Our starting design is an 87-residue minibinder, modelled with its N-terminal loop and first two helices against PhnI, a subunit of the bacterial carbon-phosphorus lyase complex.

The target: MYVPVKGGEVAITRSLEALARARRGDPDVPELTVAQIREQMRGAVDRVMTEGALYDRDLAALALKQAQGDLSEATFLLRAHRATLRRMGHCEPIEFTDICLDRHISATTKELAGGQILGATYDYTHRLLDFSLMGARPCAGSSVVDEELLVERGFDQEPAVLRPHTSSYHDLLVPPDCEPSGNRDHEPVDITRVPIRPPYGPSETLGHLVRGEEGFLTGIAYTRLRTAGASHPYVEELSAGQVEILVELEDLGLTVSIGNIDITICRMVAPALDGKQSHLSPGFGVAFGTNERKAVAMATVDQALKAGLDPELVLSHSDGVEAAGYVSHLKLPHYSDFQSDLELIRRARSTHE

The starting binder: GIYFSLYGTKMMYRYIKELKKIIKRFKKELKDVDKKDPKDKKDRKQKRRERRELRRKIRKLRQLIRRLLDDDDDDDDDDFDELKLDL

Folding the sequences together gives this model.
Amino acid sequence: MYVPVKGGEVAITRSLEALARARRGDPDVPELTVAQIREQMRGAVDRVMTEGALYDRDLAALALKQAQGDLSEATFLLRAHRATLRRMGHCEPIEFTDICLDRHISATTKELAGGQILGATYDYTHRLLDFSLMGARPCAGSSVVDEELLVERGFDQEPAVLRPHTSSYHDLLVPPDCEPSGNRDHEPVDITRVPIRPPYGPSETLGHLVRGEEGFLTGIAYTRLRTAGASHPYVEELSAGQVEILVELEDLGLTVSIGNIDITICRMVAPALDGKQSHLSPGFGVAFGTNERKAVAMATVDQALKAGLDPELVLSHSDGVEAAGYVSHLKLPHYSDFQSDLELIRRARSTHE
Amino acid sequence: GIYFSLYGTKMMYRYIKELKKIIKRFKKELKDVDKKDPKDKKDRKQKRRERRELRRKIRKLRQLIRRLLDDDDDDDDDDFDELKLDL
């Protein structure tokens, strides 16, 4: 096989072999499976699917295995694979009420019985290491929960669904004189295939934010909260659960279900006081699976953009894969020549007055 | 609402499988229509309309399945992947 590689082919081959050995680790330790990552590292899988813009838990878990858990590399791998796939259309729109809830936090239902569904959350943990997860710690009188007991009690039952009461204030979410923005004939813009240019539409903004690095967006959200004063934003609704993905066949009068996905959706609100134009200014966030930190950060930044945050500042810098790639170029010597810089510094020191 | 784009993945497999189930259901309905004994000229005309419509639906579903399987520009054999979701 012909390989058009310069004189470094042997070094590259040895590098790839060293990487494969490093990825495998100690051969006496059982190899980590894609299924173990998929089922037991769901936080990383959900984040890779969200930032990689592809819902496929097996592929995201494979990307994480190949990347040794590096979120930027795994996201790059998933995006590269997504680029080999053909777009076939889009699903029917999903609304907050379509979600079969596992977790629900709402400003509108906190006084109702069953109005909040805590679900699986880290919010109430002590944030201390649990050494029982190591499996080797001596523990007299262990309090490990019996799985048979949980099944007997029916803990695998689906939680009660409480639908939000949202219709009574929806007109306050837009300025009073704003035209309805409900033209549903427009296709979402695929920001991975066409150049993005100002002004940014709602789908372009959401596309950039969902791909945005979670830590960067959290940092931006934090700075906005610190400068917002007494009127800072708050979560109006956070919903996590499963939603059925439907495709409509209009010519046949049929709707086809193509399965369920796990999703987290967040709407953030802040007062926008402007006399007669006063309204609640919403921000929207979404993540695959249960990554609510991403959804909340995304909603906070989206709300801030509507309130005047410079979109160039945020949207041009939010992509973690691009940022990691750019920083990696600092390892290339063409930006600086160490010997040349030493000479310049020695010369500068000797020519003082 | 939120729209998701559909790409070839495991969900594409699910979509094609459901379309095939719908084809089987329409074929069964077509067979049931063929068994009807029309009473008069009006009934014969209605029977022909039902047959024509069911055949049209089956044809469109088969065309859609072929488009999902064969309308890929990249020349690889994994066009049968499930639909993907994208925001």
């Amino acid at each position: 096989m012909y390989v058009p590689v310069k004189g470094g082919e042997v070094a590259i081959t040895r590098s790839l072999e060293a990487l494969a050995r490093a990825r495998r680790g100690d051969p006496d330790v059982p190899e980590l499976t894609v299924a173990q990552i998929r089922e037991q590292m769901r936080g990383a899988v959900d984040r890779v699917m969200t930032e990689g813009a592809l819902y496929d838990r097996d592929l995201a878990a494979l990307a994480l295995k190949q990347a040794q858990g590096d979120l930027s590399e795994a996201t790059f791998l998933l995006r590269a694979h997504r680029a080999t796939l053909r777009r076939m259309g889009h699903c029917e729109p999903i609304e907050f009420t379509d979600i079969c809830l596992d977790r629900h936090i709402s400003a509108t239902t906190k006084e109702l019985a069953g109005g909040q569904i805590l679900g699986a959350t880290y919010d109430y943990t002590h944030r201390l290491l649990d050494f029982s997860l190591m499996g080797a710690r001596p523990c007299a009188g262990s309090s490990v929960v019996d799985e048979e007991l949980l099944v007997e009690r029916g803990f695998d039952q689906e939680p009660a669904v409480l639908r939000p009461h949202t219709s009574s204030y929806h007109d306050l979410l837009v300025p009073p004189d704003c035209e309805p923005s409900g033209n549903r004939d427009h296709e979402p813009v695929d920001i991975t295939r066409v150049p993005i240019r100002p002004p940014y539409g709602p789908s372009e903004t959401l596309g950039h934010l969902v791909r945005g690095e979670e830590g960067f967006l959290t940092g931006i959200a934090y700075t906005r909260l610190r400068t917002a004063g007494a009127s800072h934003p708050y979560v109006e609704e956070l919903s996590a659960g499963q939603v059925e993905i439907l495709v409509e066949l209009e010519d046949l009068g049929l709707t086809v279900s193509i399965g369920n996905i796990d999703i987290t959706i967040c709407r953030m609100v802040a007062p926008a006081l402007d006399g007669k134009q006063s309204h609640l200014s919403p921000g929207f966030g979404v993540a695959f699976g249960t990554n609510e930190r991403k959804a909340v950060a995304m909603a906070t930044v989206d709300q801030a953009l509507k309130a005047g945050l410079d979109p160039e500042l945020v949207l041009s810098h939010s992509d973690g894969v691009e940022a990691a790639g750019y920083v990696s170029h600092l390892k290339l010597p063409h930006y600086s020549d160490f010997q040349s810089d030493l000479e310049l510094i020695r010369r500068a020191r000797s020519t003082h007055e | 609402g939120i729209y998701f784009s559909l790409y070839g993945t495991k969900m594409m497999y699910r979509y094609i499988k459901e379309l095939k189930k719908i084809i089987k259901r329409f074929k069964k309905e077509l067979k049931d229509v063929d068994k009807k004994d029309p009473k008069d000229k009006k009934d014969r005309k209605q029977k022909r309309r039902e047959r024509r419509e069911l055949r049209r639906k089956i044809r469109k579903l088969r065309q859609l399945i072929r488009r999902l399987l064969d309308d890929d520009d990249d020349d690889d054999d994994d066009d049968f992947d499930e639909l993907k979701l994208d925001l």

The binder's loop makes backbone hydrogen bonds along target M88 to I94, setting its own I2, F4 and L6 against largely hydrophobic surface. Its helices cover the target from I245 to I258, and its tail reaches target R82 and R211. Every structure and every shift in binding here is computed, not measured. We compare each candidate with the reference, the best design so far.

Does E18M+K84L make this a weaker binder? Not weaker, just equivalent in the prediction. Methionine rests on target V256 as glutamate did, and binder position 84 had little contact to lose. The pose shifts and the tail's salt bridges to target R82 and R211 disappear, suggesting they are dispensable.

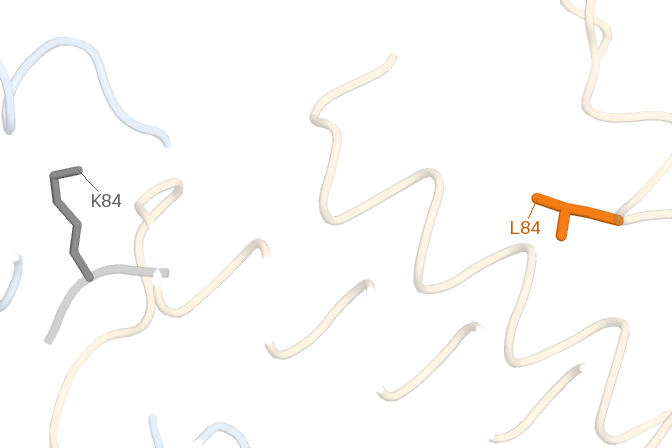
K84L, with the old binder laid onto the new pose; old side chains are gray, new ones orange and target residues blue, though none is near enough to draw here. In every panel, a dashed line is a polar contact in that particular model; the description keeps to bonds found in a majority of the models.

Can we order G1H+F4Q+Y7F+K84L without worrying about losing binding? Yes, predicted binding holds steady. Glutamine gives up the phenylalanine's hydrophobic site around target I245, I261 and F288, and binder position 7 loses its hydrogen bonds. In the shifted pose, however, binder F7 finds target M88 and I258, and binder H1 bonds to target R184, which may compensate.

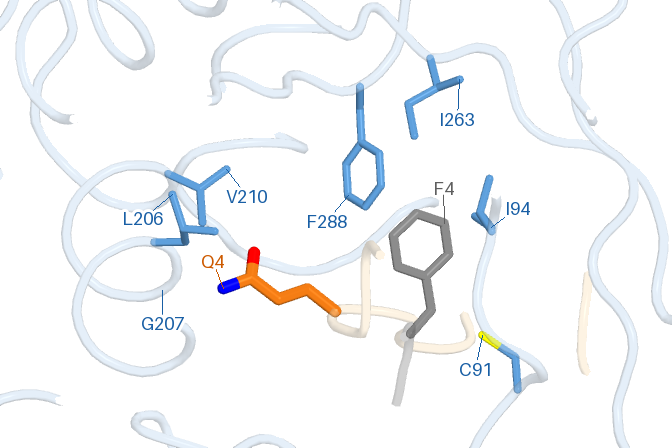
F4Q with target C91, I94, G207, I263 and F288.

Is S5D+K84H predicted to strengthen or weaken binding? To strengthen it, and this becomes the reference. The serine's hydrogen bond to target R87 becomes an aspartate salt bridge, although the target's acidic D190 is close. The histidine has no lasting contact, so the charge pair is the likelier cause, but the changes come together and the pose moves.

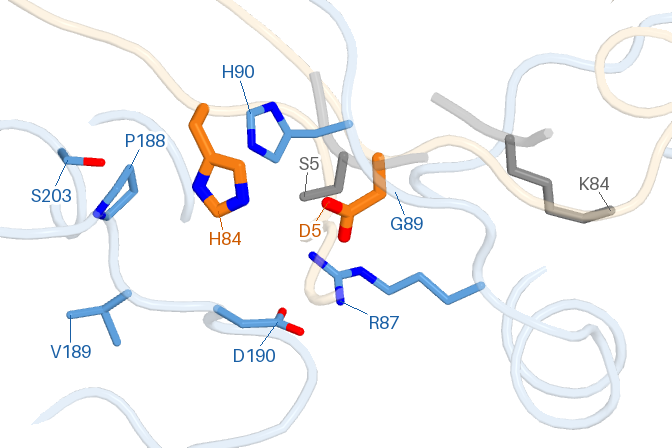
S5D+K84H with target R87, H90 and D190.

What does F80L+D81Q do to binding? Computed binding is about unchanged. In the reference, binder F80 lies against target R87, G89 and H90, and binder D81 pairs with that arginine. Neither replacement keeps those contacts, so this helix probably contributes little.

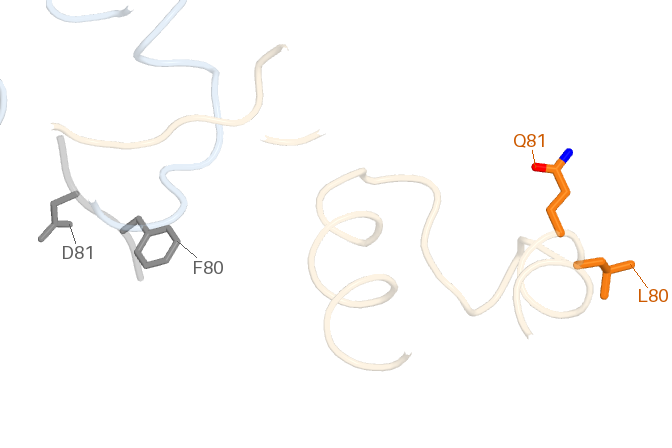
F80L+D81Q, with the old binder laid onto the new pose and no target residue in range.

Would I2G+Y3Q+F80L+D81Q give us a weaker binder? Yes, it is predicted to. The last two changes were just tolerated, which points to the first two. Glycine keeps the backbone bond to target I94 but has no side chain to pack against I94, I263 and V286. Glutamine trades the tyrosine's contacts with target H90, C91 and P188 for P93.

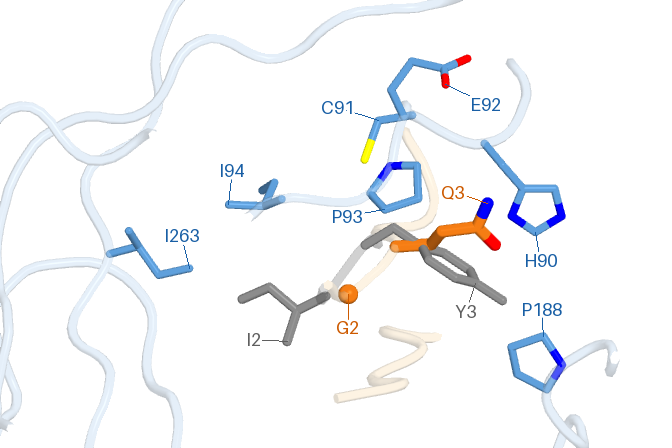
I2G+Y3Q with target H90, P93, I94, P188 and I263.

Is D78M+D79N+F80D+L85V safe to order? Yes, binding is expected to stay level, and the reference stands. Of these binder residues only F80 has a firm hold, on target R87, G89 and H90, and once again it seems expendable.

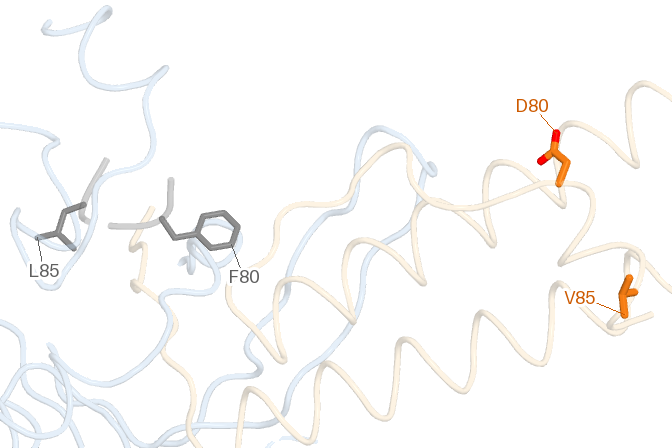
F80D+L85V, with the old binder laid onto the new pose and no target residue nearby.

Which way does T9P+K10E move predicted binding? Strongly upward, and we carry both changes forward. Proline touches target L59 where threonine touched D56. The lysine's salt bridge to target D58 goes, while the glutamate residue makes backbone-mediated hydrogen bonds with target D56 and R57, despite the aspartate's like charge. Binder R14 also gains a bond to the backbone of target I258. Proline and glutamate both suit the start of a helix, so together they may seat it better.

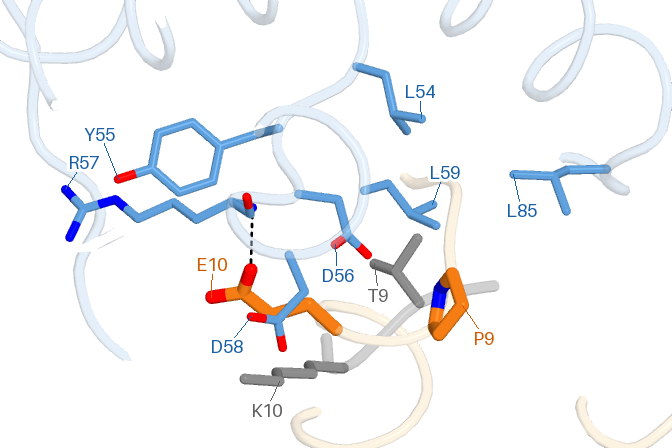
T9P+K10E with target Y55, D56, R57, D58 and L59.

What follows from D5L+E18Y? Modelled binding becomes weaker. Leucine cannot keep the salt bridge to target R87 and lies against the charged D190, while the loop loses backbone bonds to target V189 and T192. The tyrosine's firmer contact with target S257 and I258 apparently does not make up for this.

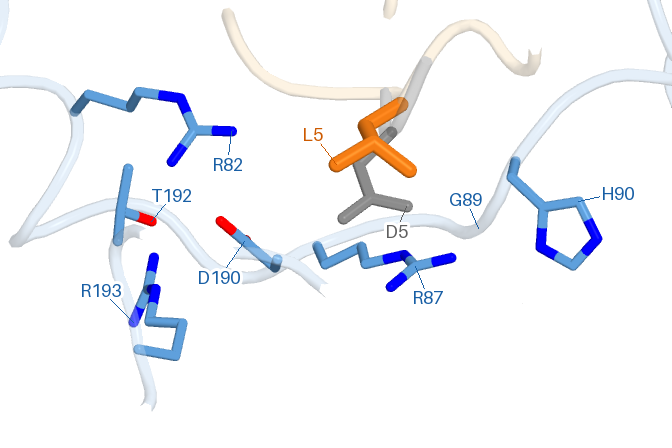
D5L with target R87, D190, T192 and R193.

Might L6S+Y15I weaken the binder? Yes, the predicted loss is large. In the reference, binder L6 nestles against target M88 to H90 and I258, and binder Y15 covers target V247, V256 and I258. Smaller side chains plausibly leave this surface poorly filled, but the candidate cannot be placed reliably, so its contacts are unknown.

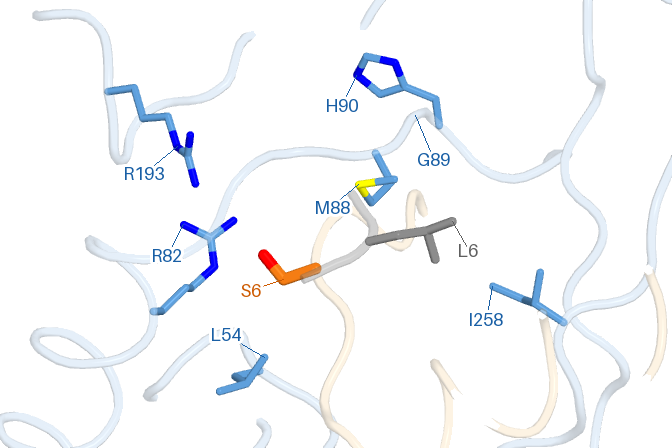
L6S with target M88, G89, H90 and I258.

Could we order I2N+Y3H+D5E+E18G and expect to keep binding? No, predicted binding drops. Asparagine loses the isoleucine's packing on target I94, F284 and V286, and histidine loses the backbone pairing with target V189 and I191. Glutamate touches target R87 without a salt bridge, hinting that length matters as well as charge. Binder position 18 only grazes the target either way.

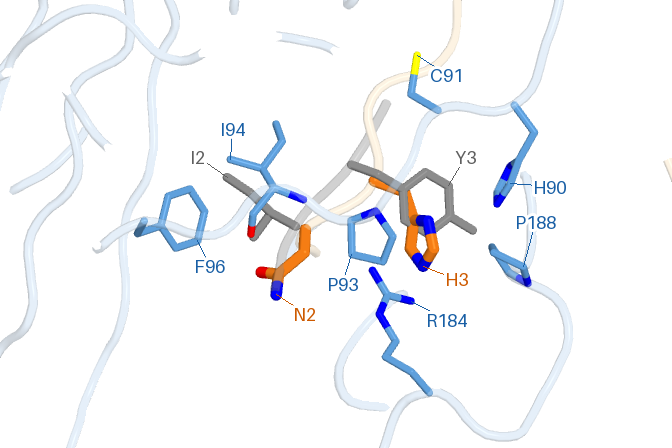
I2N+Y3H with target H90, P93, I94 and F96.

Should Y15W+L68W strengthen or weaken binding? The prediction is that it weakens. Both tryptophans keep their predecessors' partners, target V247, V256 and I258 for the first and M88 for the second. Binder W15 even adds target L249, though binder L64 loses it. The contacts do not really explain this result.

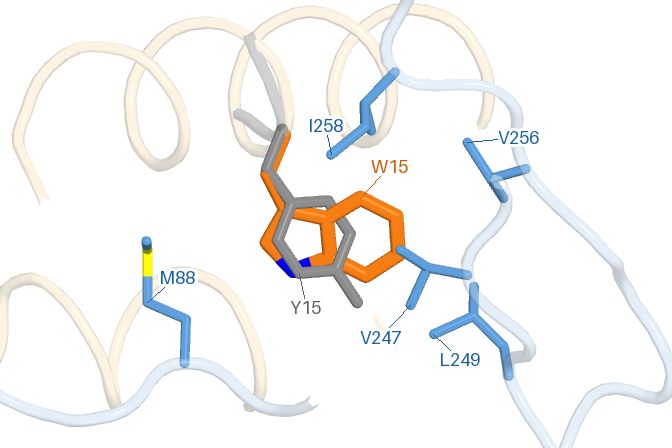
Y15W with target V247, L249, V256 and I258.

What consequence does D5S+G8R have? Computed binding becomes much weaker. Serine turns the salt bridge with target R87 back into a hydrogen bond, the pose shifts, and the loop's pairing with target V189 is lost. Arginine only brushes target R86 and M88, but it may strain a turn that suits glycine. We cannot separate the two effects.

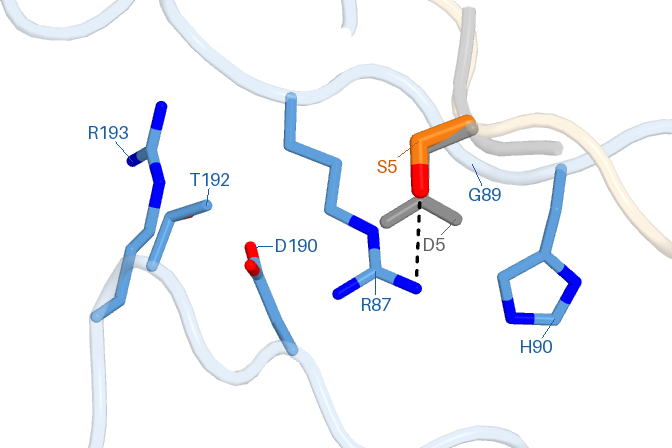
D5S with target R87, H90, D190 and T192.

Is the binder any weaker with E10P+R14F+L68I+L69N? Yes, far weaker by prediction, with no trustworthy pose. Proline lacks a backbone NH and could disrupt bonding at target D56 and R57, while phenylalanine cannot reproduce the arginine's hydrogen bonds to target I258 and N260. Of the old leucines, only binder L68 had a steady partner, target M88. Any blame remains tentative.

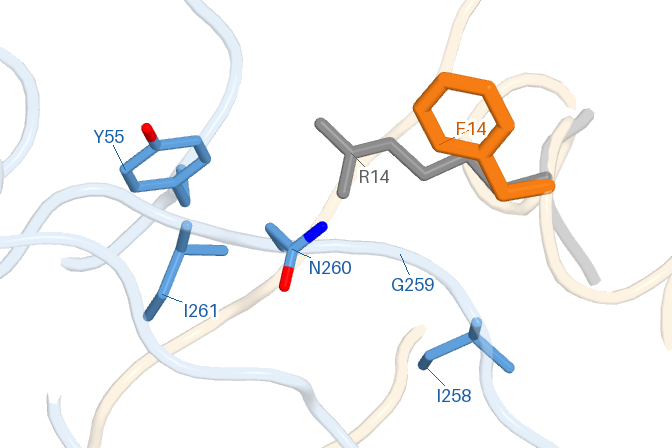
R14F with target Y55, I258 and N260.

Can I2V+L6P+L19I+R25A be ordered without fear for binding? No, binding is expected to fall. Proline keeps the backbone bond to target M88 but loses the one to G89, consistent with its missing NH. Valine packs against target F96 instead of I94, F284 and V286. The other two changes remove only glancing contacts.

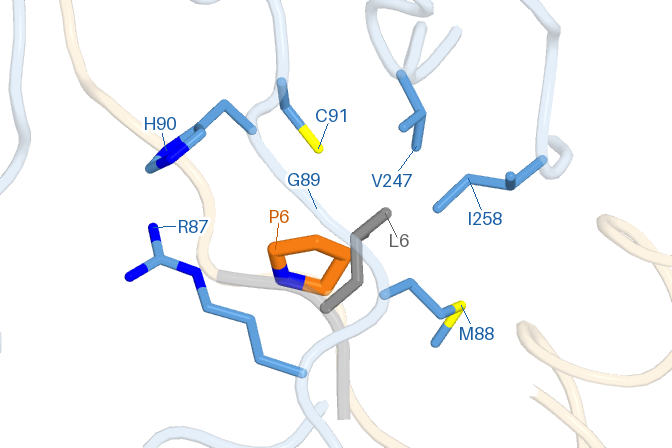
L6P with target R87, M88, G89 and C91.

Does L19K+D70L tighten or loosen the predicted binding? It loosens it. Lysine puts a charged side chain against target L249, which the old leucine only skimmed, and binder L64 and Y15 lose target L249 and V256 respectively. Charge may suit this greasy patch poorly, though binder position 70 also gives up a faint contact with target R86.

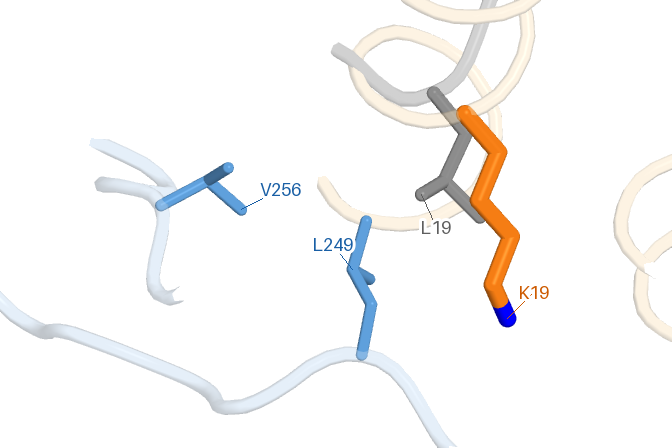
L19K with target L249 and V256.

What happens with Y3S+Y7Q+E18G+D75H? Predicted binding becomes stronger, and this is our new reference. Serine keeps the backbone pairing with target V189 and I191 and adds a hydrogen bond to H90. Glutamine hydrogen-bonds to target R82 and the backbone of target L85, where the reference's tyrosine only packed. Glycine hardly meets the target and histidine has no steady contact, so the new polar bonds are the likeliest explanation, though no change is isolated.

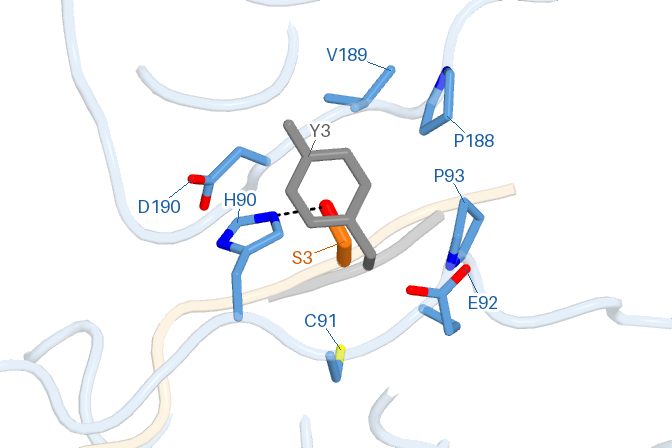
Y3S with target H90, C91, P188 and V189.

Does I2N+Q7E+K17R+L68V leave us with a weaker binder? Yes, a much weaker one in the model. Asparagine stays against target I94 and F96 but loses I191 and V286. Glutamate swaps the glutamine's hydrogen bonds for a salt bridge to target R82, and binder S3 lets go of target H90. The other two positions keep their contact patterns, so the loop changes are the likelier cause.

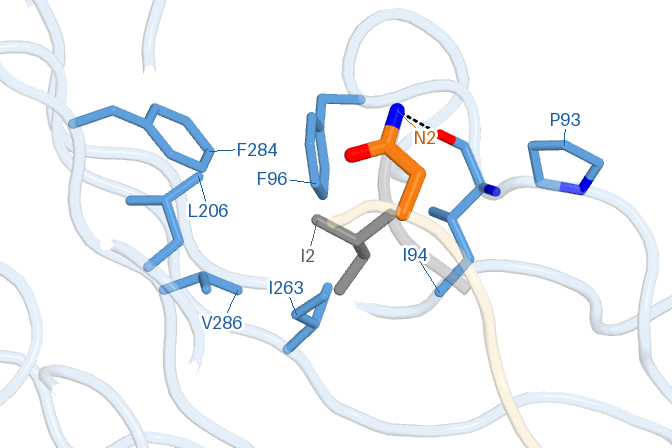
I2N with target I94, F96, F284 and V286.

The best design overall carries Y3S+S5D+Y7Q+T9P+K10E+E18G+D75H+K84H. It is predicted to bind far better than the start, and its interface is modelled with confidence.

Its sequence: GISFDLQGPEMMYRYIKGLKKIIKRFKKELKDVDKKDPKDKKDRKQKRRERRELRRKIRKLRQLIRRLLDDDDDHDDDDFDELHLDL

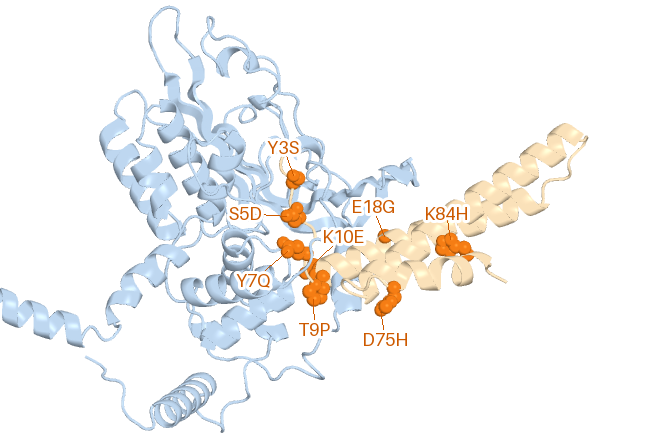
The final complex, with the target pale blue, the binder pale orange and side chains that differ from the start as orange spheres.

So what does this target want? The predictions favor an N-terminal loop whose backbone pairs with both target M88 to I94 and target V189 to T192. On that loop they favor isoleucine at 2 and leucine at 6 for hydrophobic packing, aspartate at 5 for target R87 and R193, and neutral hydrogen-bonding side chains at 3 and 7. Binder F4 fills a hydrophobic site, although one shifted pose manages without it.

In the binder's helices, they favor P9 with E10, R14 reaching the target backbone, and Y15, L19, L61 and L64 over the greasy stretch from target V247 to I258, with binder L68 on target M88. The C-terminal region seems to matter little. Since changes always come in groups, the warnings are inferences: avoid small or polar residues at binder positions 2 and 6, proline at 6, loss of the aspartate at 5, charge at 19, and tryptophans at 15 and 68 together.